# An antibody Fv against BH2962

Our target was the BH2962 protein of Halalkalibacterium halodurans: MRQLEIIQRWIDENQLVVISLLEDDRKVIGRILHYDSKNRACLVYDDDGKSVHHLALTEIQSIKRTDGMKKGG

The starting Fv, with its heavy chain (HC) and light chain (LC) each numbered sequentially, was: VH: QVQLVQSGAEVKKPGASVKVSCKASGFTLLTNLIHWVRQAPGQRLEWMGWIFAGNDMTIYDAKFQGRVTITRDTSASTAYMELSSLRSEDTAVYYCARYERPLNSFAVWGQGTLVTVSS VL: DIVMTQSPDSLAVSLGERATINCKSSQSVYSRATGRDALAWYQQKPGQPPKLLIYWASNRFSGVPDRFSGSGSGTDFTLTISSLQAEDVAVYYCKQNSSGNTFGGGTKVEIK

Predicted structure:
């Protein structure tokens, strides 16, 4: 419950985040556009890759804010 | 049934602007990405940009940056693409398409809108 | 920018024979975020919008006949029509969305 509330706040704020995937050292720097509760998955815009991903929560190791990190897009 | 229905064909003069509408039915626009793609006669498809209707976020291809504006009206379930400073090279069929999350592709397309730019 | 190059530009194949269309990207279209190749194939007939055939390089979209298959990885991809039918006369496009969105130049398939 608290994790989803934090994710929803980041969605509402269009917060730039770093998403660490379960595979070692794999990261997406981007924005969570939507949380799909039915599929327990995030729709994520990858700012660096200029692509959209549909990532299951089971594939995600962690999500961190990047308030001081600036990326285009 | 899920569909995208676009506004009708347009004829424009060089230097004018055009605004094409794309009305969604059978699904909630608010939680979806709408892309815009054009095709000049005999040419390949050319991606222009997208909007996420939920937060009004837009991304444009560099070649259209500064001339294209993609918007939406969620109460009308409609997305719009406006292209300004039209040139004859902008003569094309303009499509809207819905991004399909698990498919990572475009399965739902509008019927296309022919925009002809001629003096 | 990722450049998508299709070959051949046009292809004439007898009814019932195999058609093979190639698509090459200037960079890998493998998505590290999803572990799959961000490559799709579309069919387009005159006066119609494109129709999705294949997504994630090799997955057939719902309602697409078994004779259509996609293969390849990284930078080299193939669309195969195992037994060409009259209704398969069209232009075929690959598209990457690993970085932005880029369509290939198209391959026109005709009956010989």
């Amino acid at each position: 419950m608290r994790q989803l509330e934090i994710i929803q706040r980041w969605i509402d704020e269009n917060q730039l985040v770093v998403i660490s995937l379960l595979e070692d050292d794999r990261k997406v720097i981007g924005r969570i556009l939507h949380y799909d509760s039915k599929n327990r998955a995030c729709l994520v815009y990858d700012d660096d890759g200029k692509s959209v991903h549909h990532l299951a929560l089971t594939e995600i190791q962690s999500i961190k804010r990047t308030d001081g990190m600036k990326k285009g897009g | 049934q899920v569909q995208l229905v676009q506004s009708g064909a347009e004829v424009k003069k060089p230097g004018a602007s055009v605004k094409v509408s794309c009305k969604a039915s059978g699904f909630t626009l608010l939680t979806n990405l709408i892309h815009w793609v054009r095709q000049a006669p005999g040419q390949r498809l050319e991606w222009m940009g997208w909007i996420f209707a939920g937060n009004d976020m837009t991304i444009y291809d560099a070649k259209f940056q500064g001339r294209v504006t993609i918007t939406r009206d969620t109460s009308a379930s409609t997305a719009y693409m406006e292209l300004s400073s039209l040139r004859s090279e902008d003569t094309a069929v303009y499509y809207c398409a819905r991004y399909e999350r698990p498919l990572n592709s475009f399965a739902v397309w509008g019927q296309g809108t022919l925009v002809t730019v001629s003096s | 920018d990722i450049v998508m190059t299709q070959s051949p530009d046009s292809l004439a194949v007898s009814l019932g024979e195999r058609a093979t269309i190639n698509c090459k990207s200037s960079q890998s279209v493998y998505s590290r975020a999803t572990g799959r190749d961000a490559l799709a194939w579309y069919q387009q007939k005159p006066g119609q919008p494109p129709k999705l055939l294949i997504y994630w390089a090799s997955n057939r979209f719902s309602g697409v006949p078994d004779r259509f298959s996609g293969s390849g990885s990284g930078t080299d991809f193939t669309l195969t029509i195992s037994s060409l039918q009259a209704e398969d006369v069209a232009v075929y496009y690959c598209k990457q969305n690993s970085s932005g969105n880029t369509f290939g130049g198209g391959t026109k398939v005709e009956i010989k």

All structures and outcomes here were predicted computationally, and none was checked by experiment.

## The heavy-chain face

Introducing HC Asn55Tyr into the binder greatly decreased its predicted affinity. In CDR-H2, the asparagine had only grazed target Asn14 and Leu33, yet with tyrosine the antibody could not be placed reliably. Perhaps there was no room for a ring, so the starting design remained our baseline.

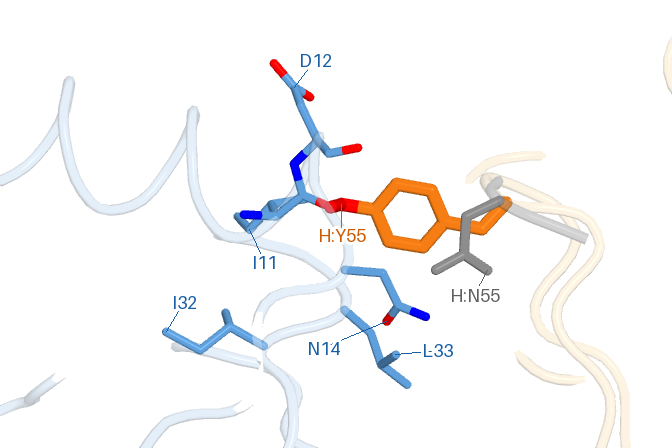
HC Asn55Tyr, with the old side chain gray, the new one orange, and target residues including Ile11, Asn14 and Leu33 blue. In every panel, a dashed line is a polar contact in that particular model; some don't hold up in repeat predictions, and the text doesn't count them.

Next came a change in CDR-H1: HC Leu33Val. The predicted outcome was a steep decline in binding. Leucine had rested against target Val52, whereas the valine variant had no dependable pose. Both are hydrophobic, so I suspect this contact also needed leucine's reach.

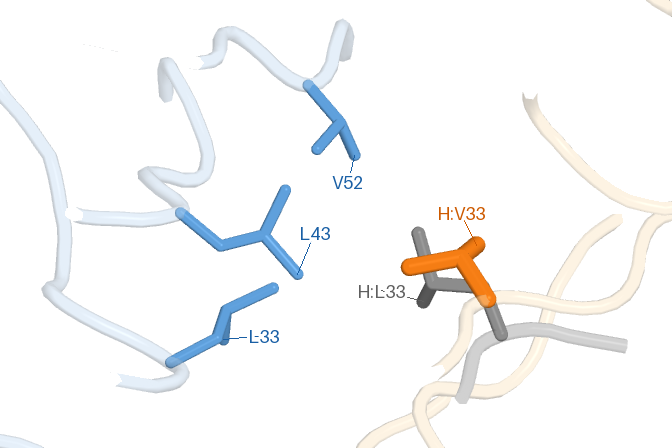
HC Leu33Val beside target Leu33, Leu43 and Val52.

The binder was then changed by HC Trp50Tyr, and what followed was a severe impairment of modelled binding. This CDR-H2 tryptophan had lain against target Tyr45 and Val52. With tyrosine, no convincing complex emerged, possibly because the smaller ring covered too little of that hydrophobic patch.

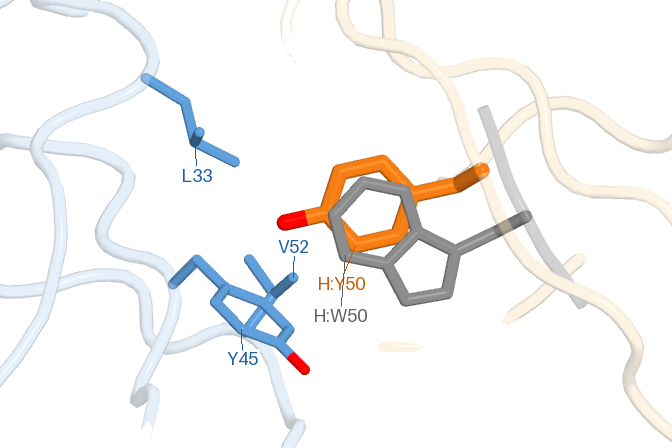
HC Trp50Tyr with target Leu33, Tyr45 and Val52.

## CDR-H3 and target His54

Introducing HC Arg101Lys left predicted affinity essentially unchanged. Like arginine, lysine leaned on target Leu43 and His54, as you might expect of another long, flexible side chain.

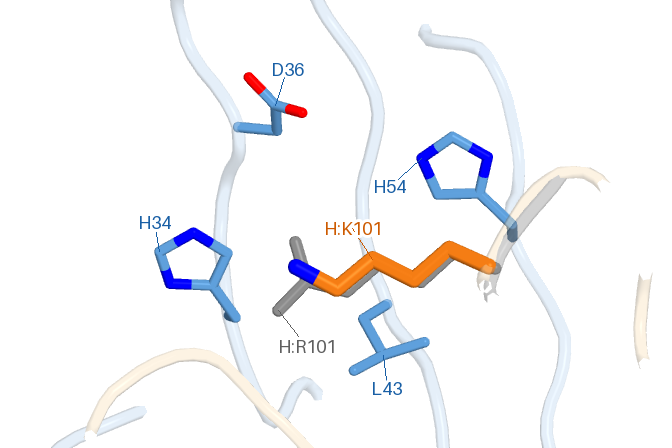
HC Arg101Lys among target His34, Asp36, Leu43 and His54.

A different change was made there: HC Arg101Asn. The computed outcome was no real change in binding. Asparagine kept the contact with target His54 but lost Leu43, suggesting that reaching Leu43 from here mattered little. The baseline kept its arginine.

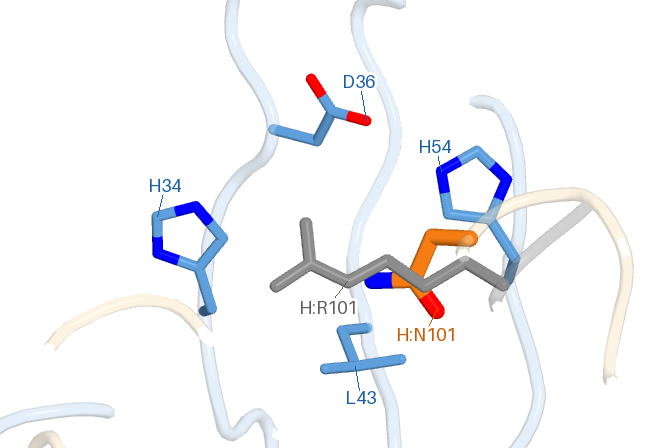
HC Arg101Asn among target His34, Asp36, Leu43 and His54.

## CDR-L1

Over on the light chain, the binder was changed by LC Gly35Arg. What followed was a large enhancement of predicted binding, and this variant became the baseline. Glycine had made no lasting contact. Arginine packed against target Glu23 and Arg26 and formed salt bridges with Glu23 and Asp24. That acidic pair apparently outweighed any repulsion from the positive Arg26.

Other contacts appeared too, and may have helped. LC Arg32 hydrogen-bonded to the backbone of target Asp24, the LC Ala33 backbone bonded to target Arg26, and HC Arg101 gained a salt bridge with target Asp36.

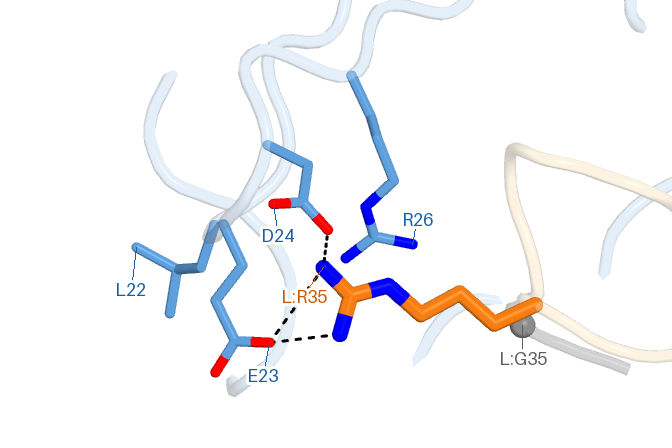
LC Gly35Arg with target Leu22, Glu23, Asp24 and Arg26.

## Around target His34 and His54

Introducing HC Thr31Ile into CDR-H1 increased predicted affinity, and the mutation was kept. Both side chains sat against target His34, but the more hydrophobic isoleucine plausibly suited the ring better. Meanwhile, HC Arg101 traded its salt bridge with target Asp36 for a hydrogen bond to that same histidine.

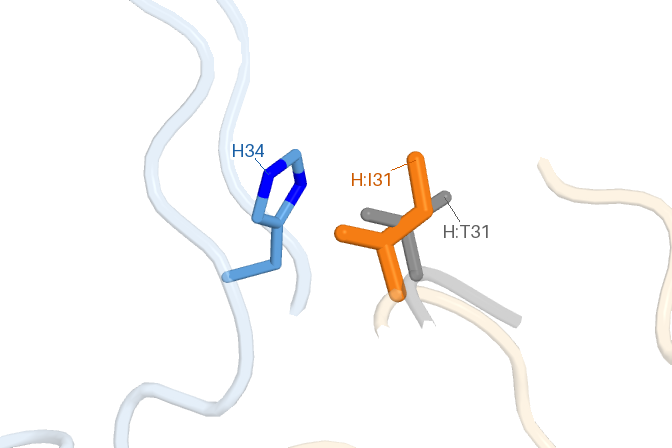
HC Thr31Ile next to target His34.

A change was then made in CDR-H3: HC Pro102Thr. The outcome for modelled binding was an improvement, and it too joined the baseline. Either residue merely brushed target His54, so the contacts did not explain the gain. Replacing the rigid proline may have let the loop settle differently.

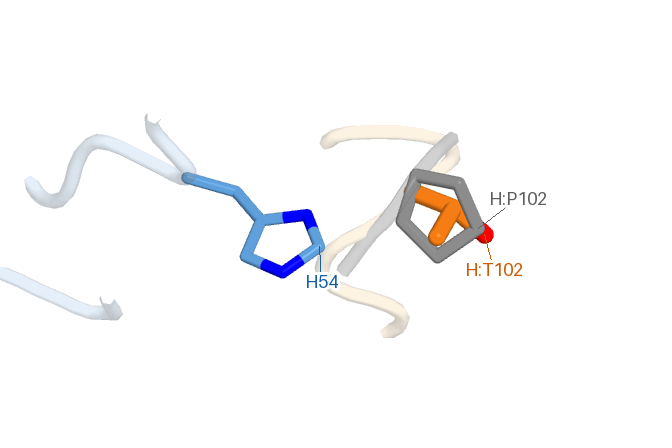
HC Pro102Thr next to target His54.

## The light-chain loops

The binder was changed by LC Arg32Gln, with no net effect on predicted binding. This CDR-L1 position hydrogen-bonded to target Arg26 through its own backbone, which glutamine could do equally well. Arginine stayed.

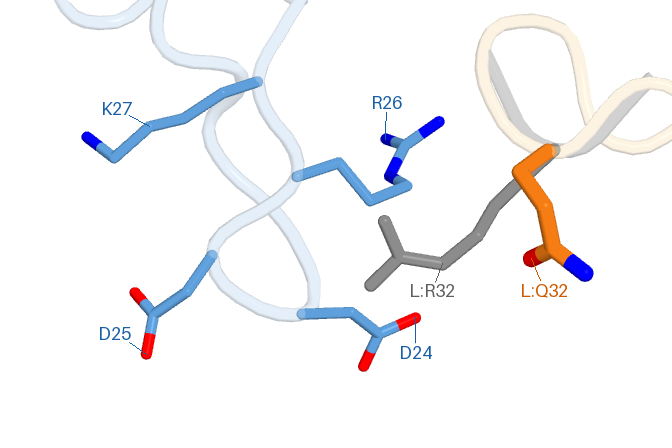
LC Arg32Gln with target Asp24, Asp25, Arg26 and Lys27.

Introducing LC Ser98Asn into CDR-L3 left computed affinity about where it was, and the baseline stood. One small polar residue replaced another, and each only skimmed target Gly49 and Ser51.

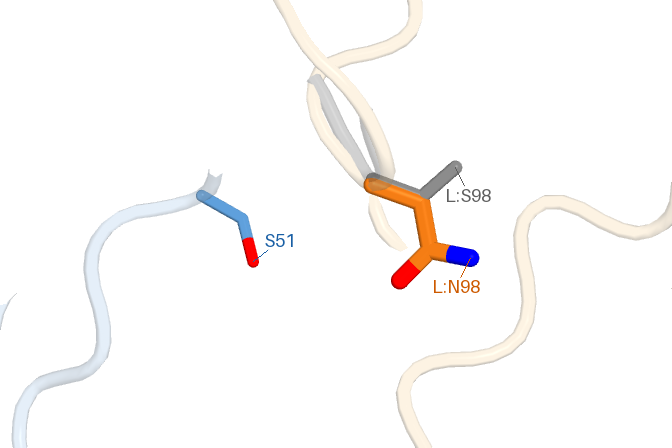
LC Ser98Asn near target Ser51.

The same position took another change: LC Ser98Leu. The predicted outcome was a decline in binding. In place of serine's glancing contacts, leucine's backbone hydrogen-bonded to target Ser51, which hardly accounted for a loss. One possibility is that its greasy side chain found nothing to bury itself against.

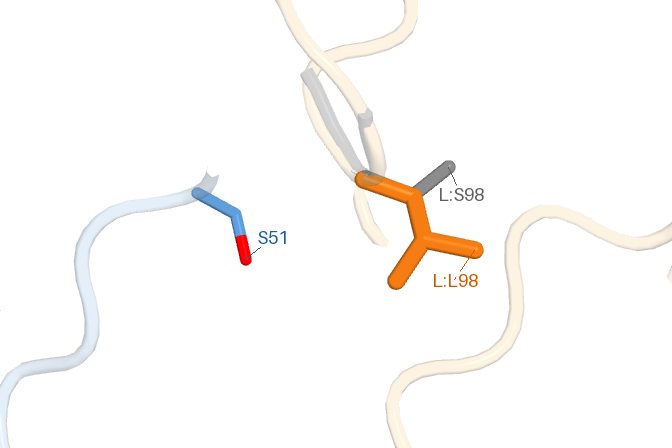
LC Ser98Leu near target Ser51.

## Around target Val52 and Tyr45

Back in CDR-H1, the binder was changed by HC Leu33Asn. What followed was a severe impairment of predicted binding. Leucine's packing against target Val52 gave way to a complex with no trustworthy arrangement. Recall that valine was hydrophobic but shorter, while asparagine was roughly leucine's shape but polar. Together they suggested a need for both reach and hydrophobicity.

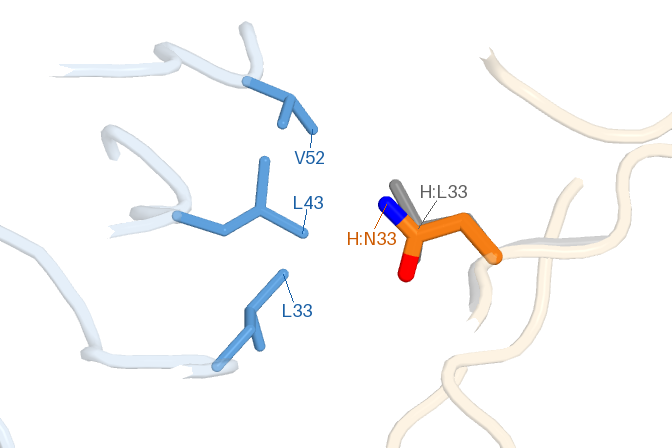
HC Leu33Asn laid onto the earlier design's pose, with target Leu33, Leu43 and Val52.

Introducing HC Met57Phe into CDR-H2 made no appreciable difference to expected affinity. The ring took over methionine's contacts with target Asn14, Arg31 and Tyr45, and HC Trp50 now also touched target Leu33. Either large hydrophobic residue seemed to serve, and methionine remained.

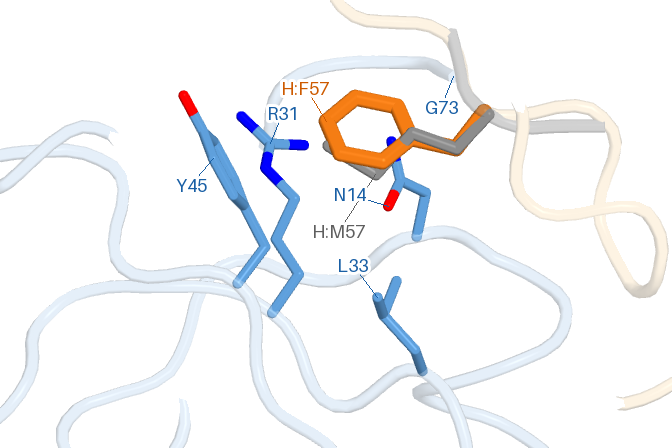
HC Met57Phe with target Asn14, Arg31, Leu33, Tyr45 and Gly73.

## Across CDR-L1, CDR-H2 and CDR-L3

A charge reversal was made in CDR-L1: LC Arg32Glu. The outcome for computed binding was effectively no change, and it was not adopted. The backbone hydrogen bond to target Arg26 survived, just as with glutamine, so side-chain charge appeared to matter little here.

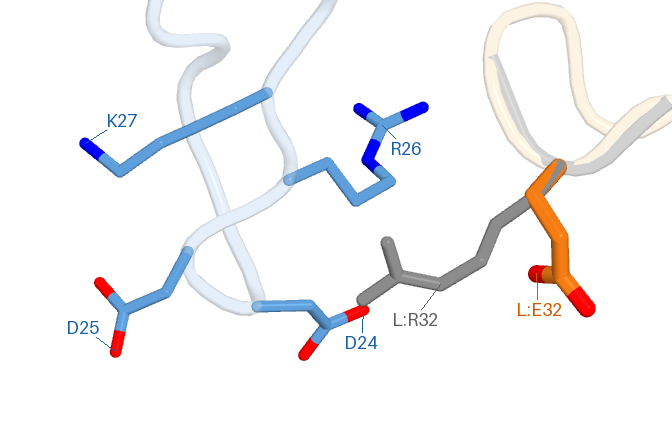
LC Arg32Glu with target Asp24, Asp25, Arg26 and Lys27.

The binder was changed by HC Thr58Asp, and no net effect on modelled binding followed. This CDR-H2 threonine had only just reached target Gly73, and aspartate made no consistent contact. There was probably little to lose, and threonine stayed.

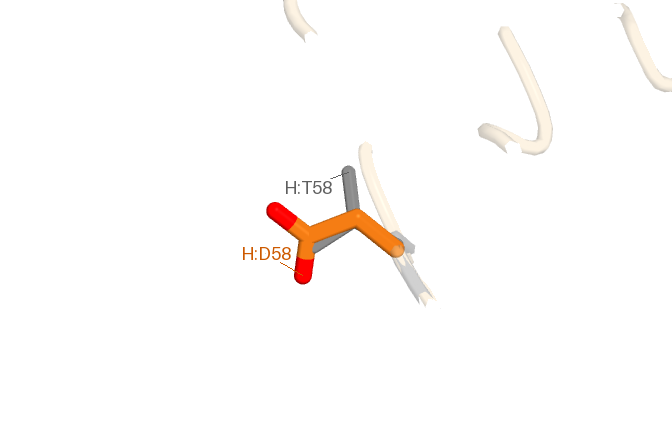
HC Thr58Asp, with no target residue close enough to be drawn.

Introducing LC Ser98Ala left predicted affinity much the same, so the baseline held. Alanine made the same faint contacts with target Gly49 and Ser51, implying that serine's hydroxyl was dispensable.

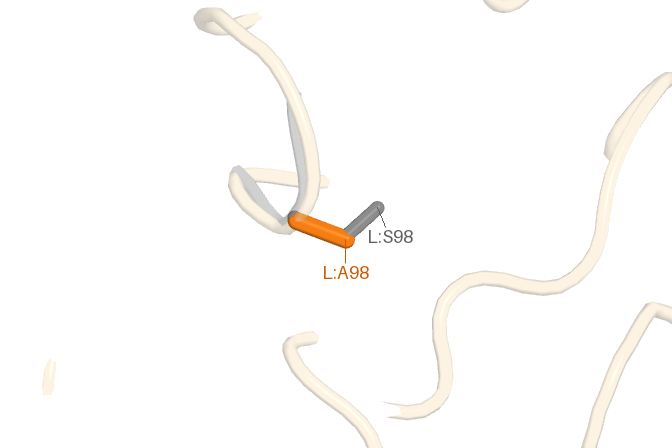
LC Ser98Ala, with no target residue near enough to show.

## The whole interface

The best design thus carried LC Gly35Arg + HC Thr31Ile + HC Pro102Thr, and it was predicted to bind far better than the starting Fv, with a confidently modelled interface.

Its sequence was: VH: QVQLVQSGAEVKKPGASVKVSCKASGFTLLINLIHWVRQAPGQRLEWMGWIFAGNDMTIYDAKFQGRVTITRDTSASTAYMELSSLRSEDTAVYYCARYERTLNSFAVWGQGTLVTVSS VL: DIVMTQSPDSLAVSLGERATINCKSSQSVYSRATRRDALAWYQQKPGQPPKLLIYWASNRFSGVPDRFSGSGSGTDFTLTISSLQAEDVAVYYCKQNSSGNTFGGGTKVEIK

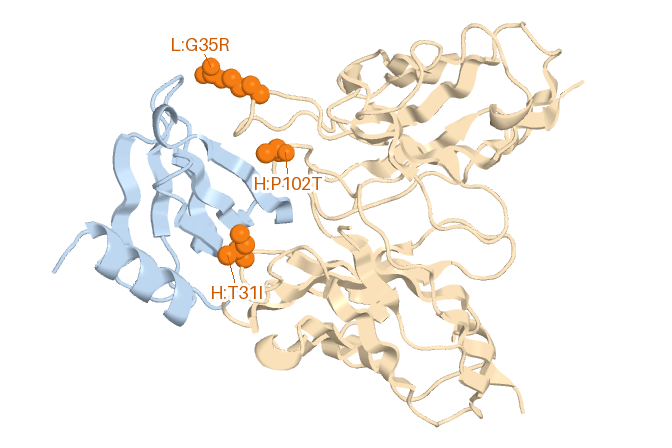
The final complex, with the target pale blue, the binder pale orange, and the side chains that differ from the start as orange spheres.

So what did this target want? The predictions favored large hydrophobic side chains over target Val52 and Tyr45, particularly HC Leu33 and Trp50, with methionine or phenylalanine at HC 57. They favored the compact HC Asn55, which in the final model hydrogen-bonded to the backbone of target Ile11. Above all the other mutations, they rewarded arginine at LC 35, facing target Glu23 and Asp24. Isoleucine at HC 31, against target His34, and threonine in place of proline at HC 102 each helped further.

HC 101, HC 58 and LC 32 tolerated the substitutions tried, without benefit. What the predictions argued against was shortening HC Leu33 or making it polar, shrinking the ring of HC Trp50, putting a bulky aromatic at HC 55 and, less severely, placing leucine at LC 98.